# Shaping a minibinder for a Fis family regulator

How can a small helical protein grip a surface that mixes oily and charged side chains? This site on a Fis family transcriptional regulator from the Burkholderia cepacia complex presents both. A binder must cover nonpolar groups while leaving polar ones a partner or access to water.

Target sequence: MDPIRARALSLEHHLALVALRTGQPSVDIIARLFNAIGAARFLHEAAHGQETPEQSRFEQAWRVLLECSNRMREGRPAAMNEADLVDLQKLVLLHDEQMATTPVHQLLAARHRLGHWLDQVAQFDWPSDDPATPIERCR

The starting binder, 77 residues long: MRRTKREAREEFLELTDELVDRVARTGDSELFQFLVDRAREILEEAGLSPEEVEKAAEALFFTVPRAALRAEDERLE

Predicted complex (target, then binder):
């Protein structure tokens, strides 16, 4: 990726972490981190496969971000504990390294795959016989 | 007139069209809450259970990162 573009994305991701740490995130902040973690997840899967120890870290980070969104929707504080913030920061730093070392077409392919995934889960699943929830889909 | 679940789904999806792009651009939490509240009303009027309404409200979140991703990719070319 172009270094100027990679640095701009990295800055946005780290500013989003600051907003979470201060306990005042807006929904767009949560969404940016969700996308950063999702891009990192799909890049990792492309390089290493889906059955790696890191897979659970990406899945947990997504769950934590979704829980923050749920708390905001319920009018509750969206605060995140320090351990989860540290874990998110580690994944954002991993993504910084990915952006610095990965050809742009692979980054775009991972982001395209993320967009497809988001399109599928945003299409609310109406059959009540399917027990899957949005948080379960993060698995 | 009674709303079917399919008609409620269509109205729910239409509701997200322009408002979600604005939420993703601005981070307007009041606008997102309005979107969520209106979506709940649509689904309740269609007779969905509280559990179904809550699942739909959770799913609404994913439209925000989708819009943000699209806007970022347009800037990246």

All structures here are computed, and the binding outcomes are inferred from those models rather than measured. Each round tests one binder substitution against the template, the best design so far.

## 1. G27Y

What does a tyrosine do in place of this loop glycine?

Prediction: Affinity decreases. The glycine only grazes target S26 and D28. Tyrosine rests against D28 and new contacts appear elsewhere, but binder F62 loses target L118. The loop may need glycine's backbone freedom, so the template keeps it.

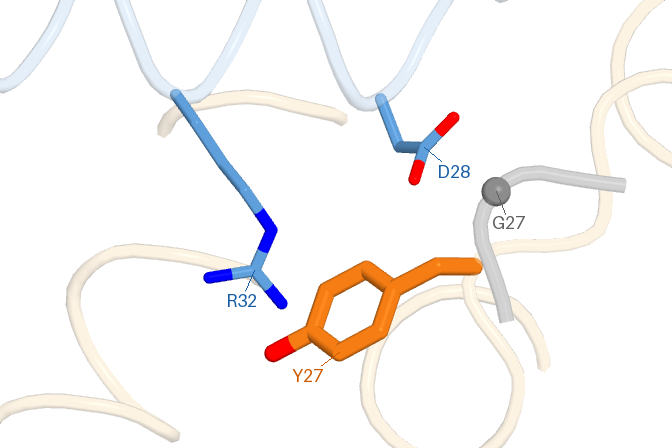
G27Y near target D28 and R32, with the old binder overlaid on the new pose: old side chain gray, new one orange, target residues blue. Here and below, any dashes link polar atoms that lie close in one sampled model; the description keeps to bonds found in a majority of the models.

## 2. K55E

Does reversing a charge in helix 3 matter?

Prediction: Binding is essentially unchanged. Lysine and glutamate both lie against target F124, suggesting that the contact depends on their carbon stems more than their charges. K55 stays.

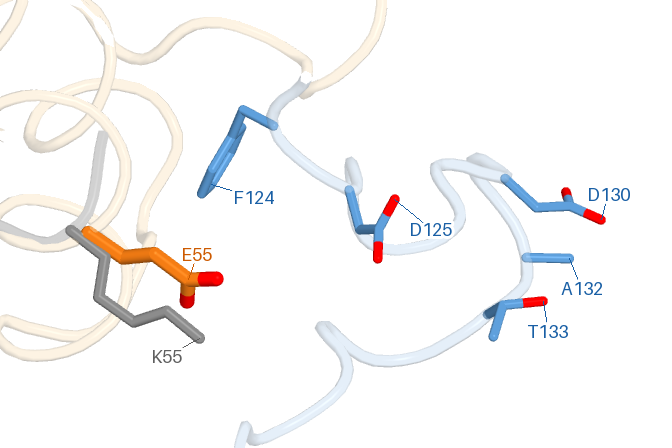
K55E with target F124, D125 and D130.

## 3. E58H

How does histidine compare with this helix 3 glutamate?

Prediction: Affinity holds level. Histidine gives up packing against target N70 and P134 but retains a hydrogen bond to N70, which may be all this position needs. The template keeps E58.

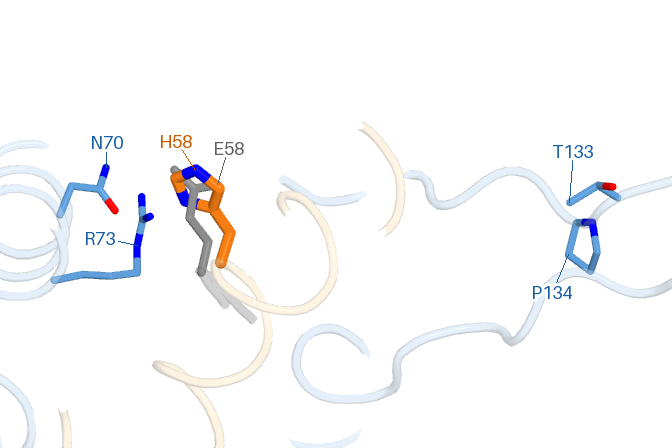
E58H with target N70, R73 and P134.

## 4. L69I

What follows from moving a side-chain branch closer to the backbone of helix 3?

Prediction: Binding is about the same. Isoleucine loses leucine's contact with target R111 but still reaches N35 and L114, apparently an adequate fit. L69 remains.

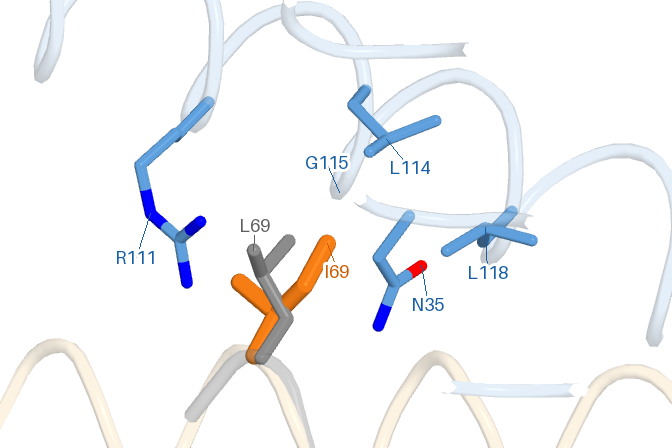
L69I with target N35, R111 and L114.

## 5. P65V

What happens when valine replaces the proline within helix 3?

Prediction: The substitution is predicted to strengthen binding. Valine retains proline's packing on target A31 and L118 and its backbone hydrogen bond to N35, and it also reaches F34. Nearby, binder F62, V64 and R66 lose some packing, while R40 gains a hydrogen bond to the backbone of target R73.

Valine plausibly fits this nonpolar patch better, and it restores a backbone NH that proline cannot offer the helix. P65V enters the template.

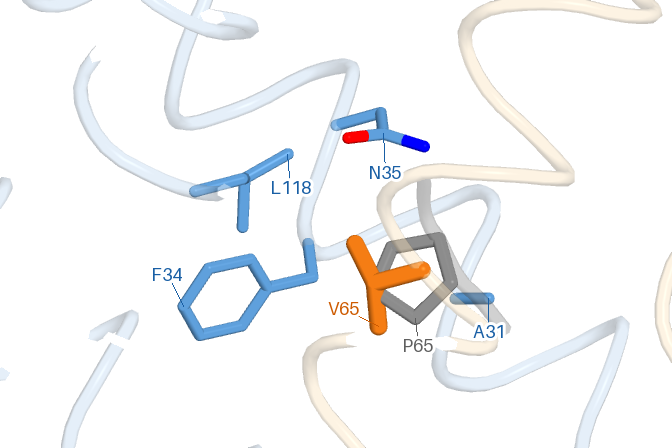
P65V with target A31, F34, N35 and L118.

## 6. F32Y

Does adding a hydroxyl to this helix 2 ring make a difference?

Prediction: Affinity increases. Either ring packs against target V27, and binder V64 regains its own contact with V27. No new hydrogen bond to the target appears, so the contacts do not clearly explain the gain. The template now carries P65V+F32Y.

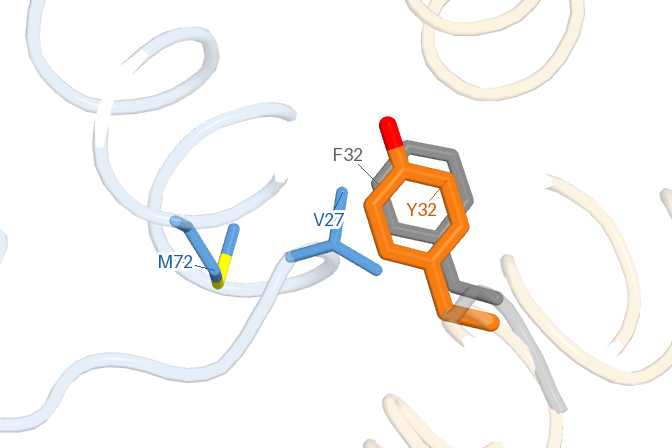
F32Y with target V27 and M72.

## 7. Q33A

What is the effect of trimming the next residue in helix 2?

Prediction: Affinity hardly moves. Glutamine only brushes target M72 and R73, and alanine makes no lasting contact, so there is probably little to lose. Q33 is retained.

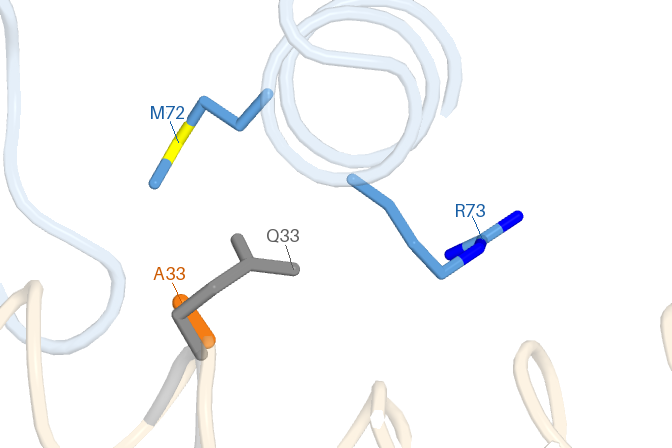
Q33A with target M72 and R73.

## 8. R9K

How does a different positive side chain fare in helix 1?

Prediction: The two bind comparably. Both lie against target W126, so arginine's guanidinium group seems unnecessary for covering that ring. R9 stays.

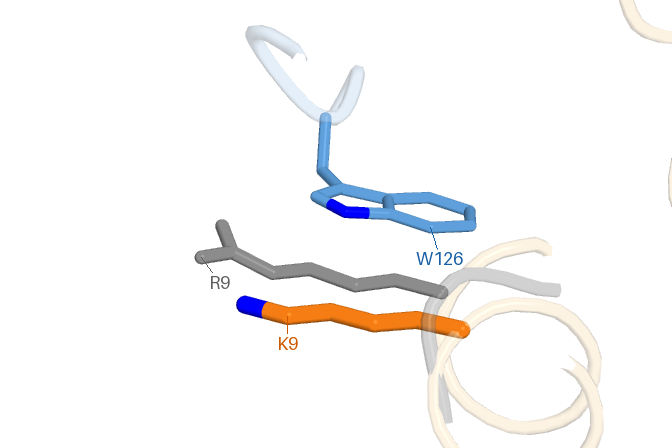
R9K with target W126.

## 9. R40N

What if this helix 2 arginine becomes short and neutral?

Prediction: Binding shows no clear change. Arginine packs against target R73 but also brings two positive charges together. Asparagine removes both the packing and the repulsion, effects that may cancel. The template keeps R40.

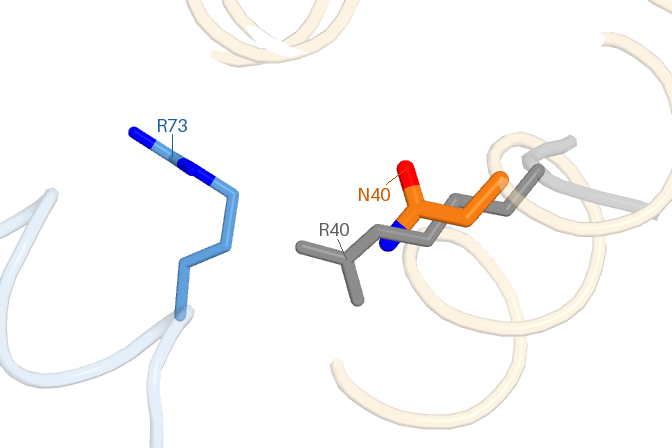
R40N with target R73.

## 10. G27L

How does the loop respond to leucine?

Prediction: Affinity decreases sharply. Like tyrosine, leucine settles against target D28 and brings new contacts elsewhere, but this time binder F61 loses target F34.

Both replacements place a nonpolar bulk beside an acid, and both cost a helix 3 phenylalanine a contact. They may distort the loop and shift how the binder sits. G27 remains.

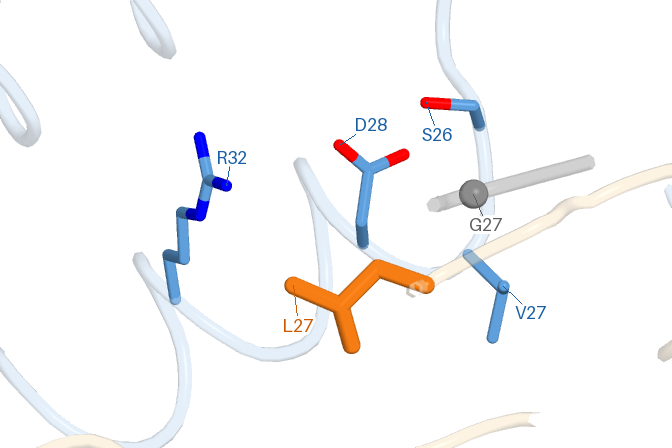
G27L with target S26, V27 and D28.

## 11. Y32W

What does a larger aromatic ring do at position 32?

Prediction: Affinity stays close to the template's. Tryptophan covers target V27 as tyrosine does, while binder R40 slips off target R73. The extra ring area finds no new partner, and Y32 stays.

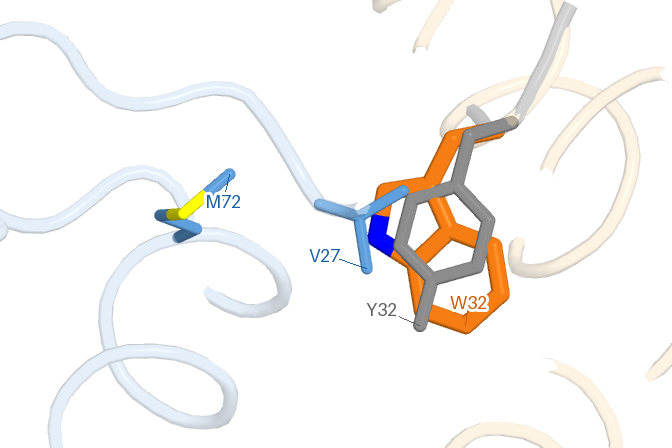
Y32W with target V27 and M72.

## 12. V64W

And what does tryptophan do in place of this helix 3 valine?

Prediction: It is predicted to weaken binding. Valine touches target V27, whereas tryptophan extends to D28 as well. The ring may crowd the site or shield the aspartate from water, so a broader contact need not be a better one. V64 is kept.

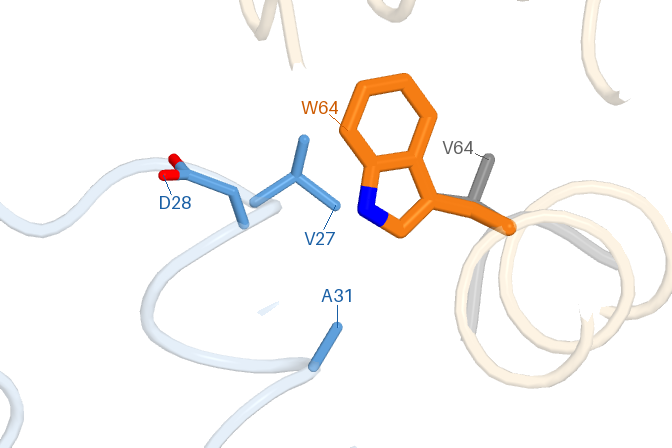
V64W with target V27, D28 and A31.

## 13. E52R

How does swapping an acid for a base early in helix 3 play out?

Prediction: Binding is much as before. Glutamate only skims target P127. Arginine forms a hydrogen bond to the backbone of target D125, but binder K55 loses target F124, possibly an even trade. E52 remains.

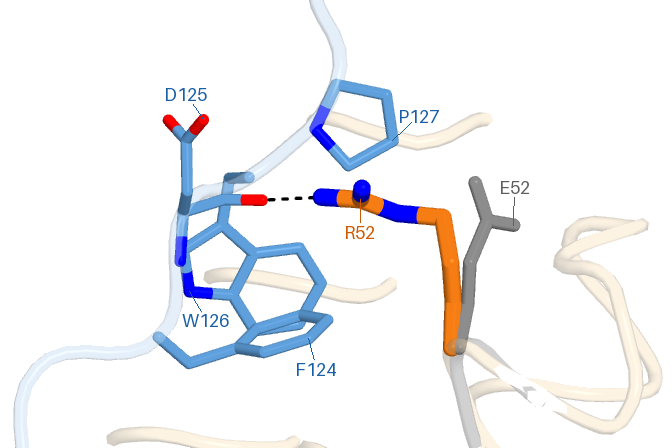
E52R with target F124, D125 and P127.

## 14. E54A

What comes of reducing this helix 3 glutamate to alanine?

Prediction: Affinity is practically unaltered. The salt bridge to target R73 disappears, and binder R40 also loses its packing and charge repulsion with R73. That relief may offset the loss, or water may already screen the bridge. The template retains E54.

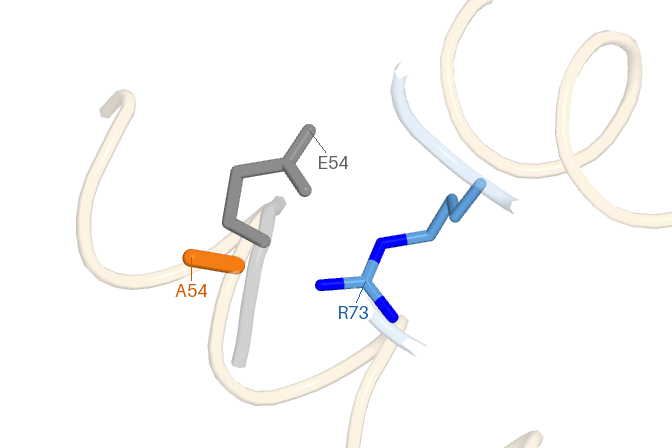
E54A with target R73.

## 15. L43E

What happens when a helix 2 leucine becomes an acid?

Prediction: No appreciable shift in affinity follows. Glutamate still lies against target W126, presumably through its carbon stem. Binder A8 gains a contact with that ring, while R40 loses its packing on target R73. L43 stays.

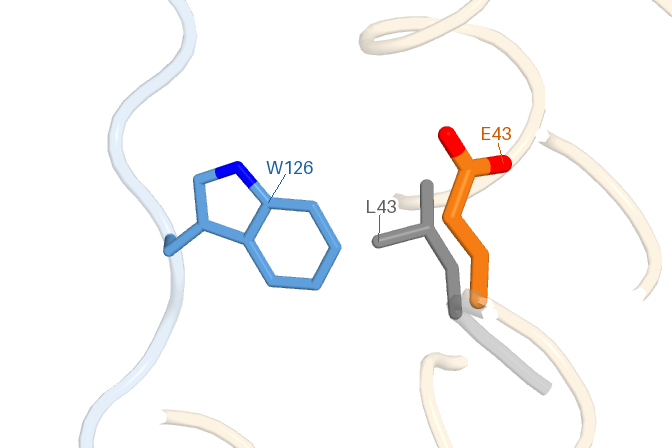
L43E with target W126.

## 16. L69V

How does valine compare with leucine at position 69?

Prediction: Binding weakens. Valine touches target N35 but no longer reaches L114, and binder V65 loses its backbone hydrogen bond to N35. Isoleucine branches at the same carbon and was tolerated, so the shorter reach is the likelier cause. L69 is kept.

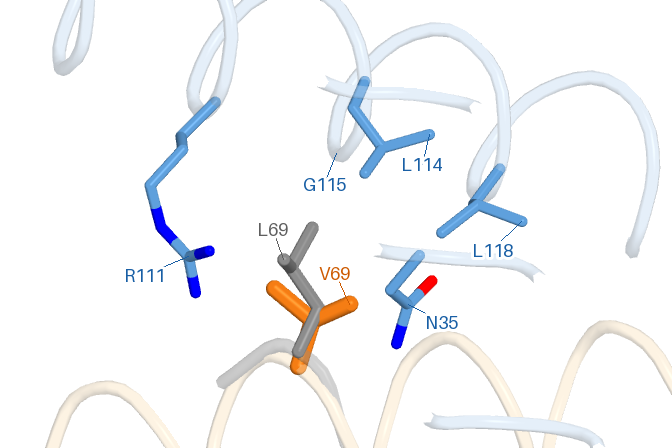
L69V with target N35 and L114.

## 17. F12Y

What does a hydroxyl do on this helix 1 ring?

Prediction: Affinity remains similar. Both rings pack on target W126, and the hydroxyl finds no hydrogen-bond partner on the target. F12 stays.

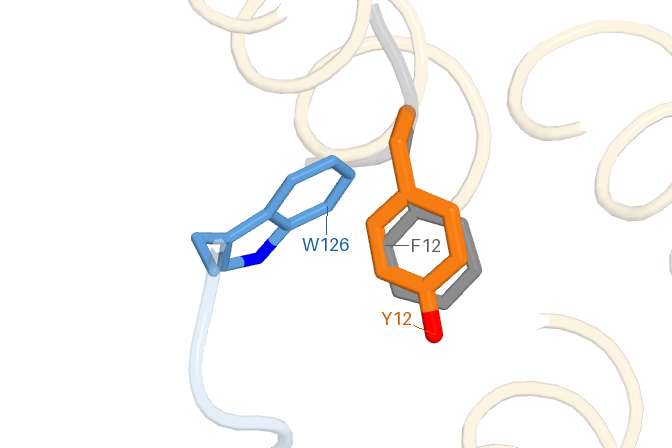
F12Y with target W126.

## What this target wants from a binder

The best design carries P65V+F32Y. It is predicted to bind far more strongly than the starting design, with a confidently modelled interface.

Final sequence: MRRTKREAREEFLELTDELVDRVARTGDSELYQFLVDRAREILEEAGLSPEEVEKAAEALFFTVVRAALRAEDERLE

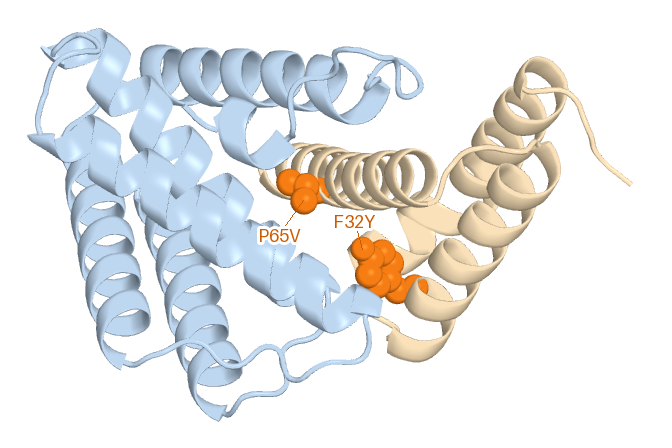
The final complex, with the target pale blue, the binder pale orange and the side chains changed by P65V+F32Y as orange spheres.

Helix 3 carries most of the modelled interface. Binder F61 and F62 cover a largely nonpolar surface that includes target F34, L66 and W117. Further along, binder R66 pairs with target D119, E72 and D73 with R111, and R75 with E12, while L76 rests on R5 and L9. None of these binder residues was varied, so their importance is inferred from the structure alone.

The predictions favor valine over proline at binder position 65, against target A31, F34 and L118. At 32 they favor tyrosine over phenylalanine beside target V27, with tryptophan doing about as well. Position 69 suits leucine or isoleucine, long enough to reach target L114. The binder positions tested around target R73, F124 and W126 are more permissive, with no predicted gain or loss from the substitutions tried.

The predictions argue against shortening position 69 to valine and against bulky side chains beside target D28. They favor keeping a compact valine at binder position 64 and, especially, glycine in the loop at 27.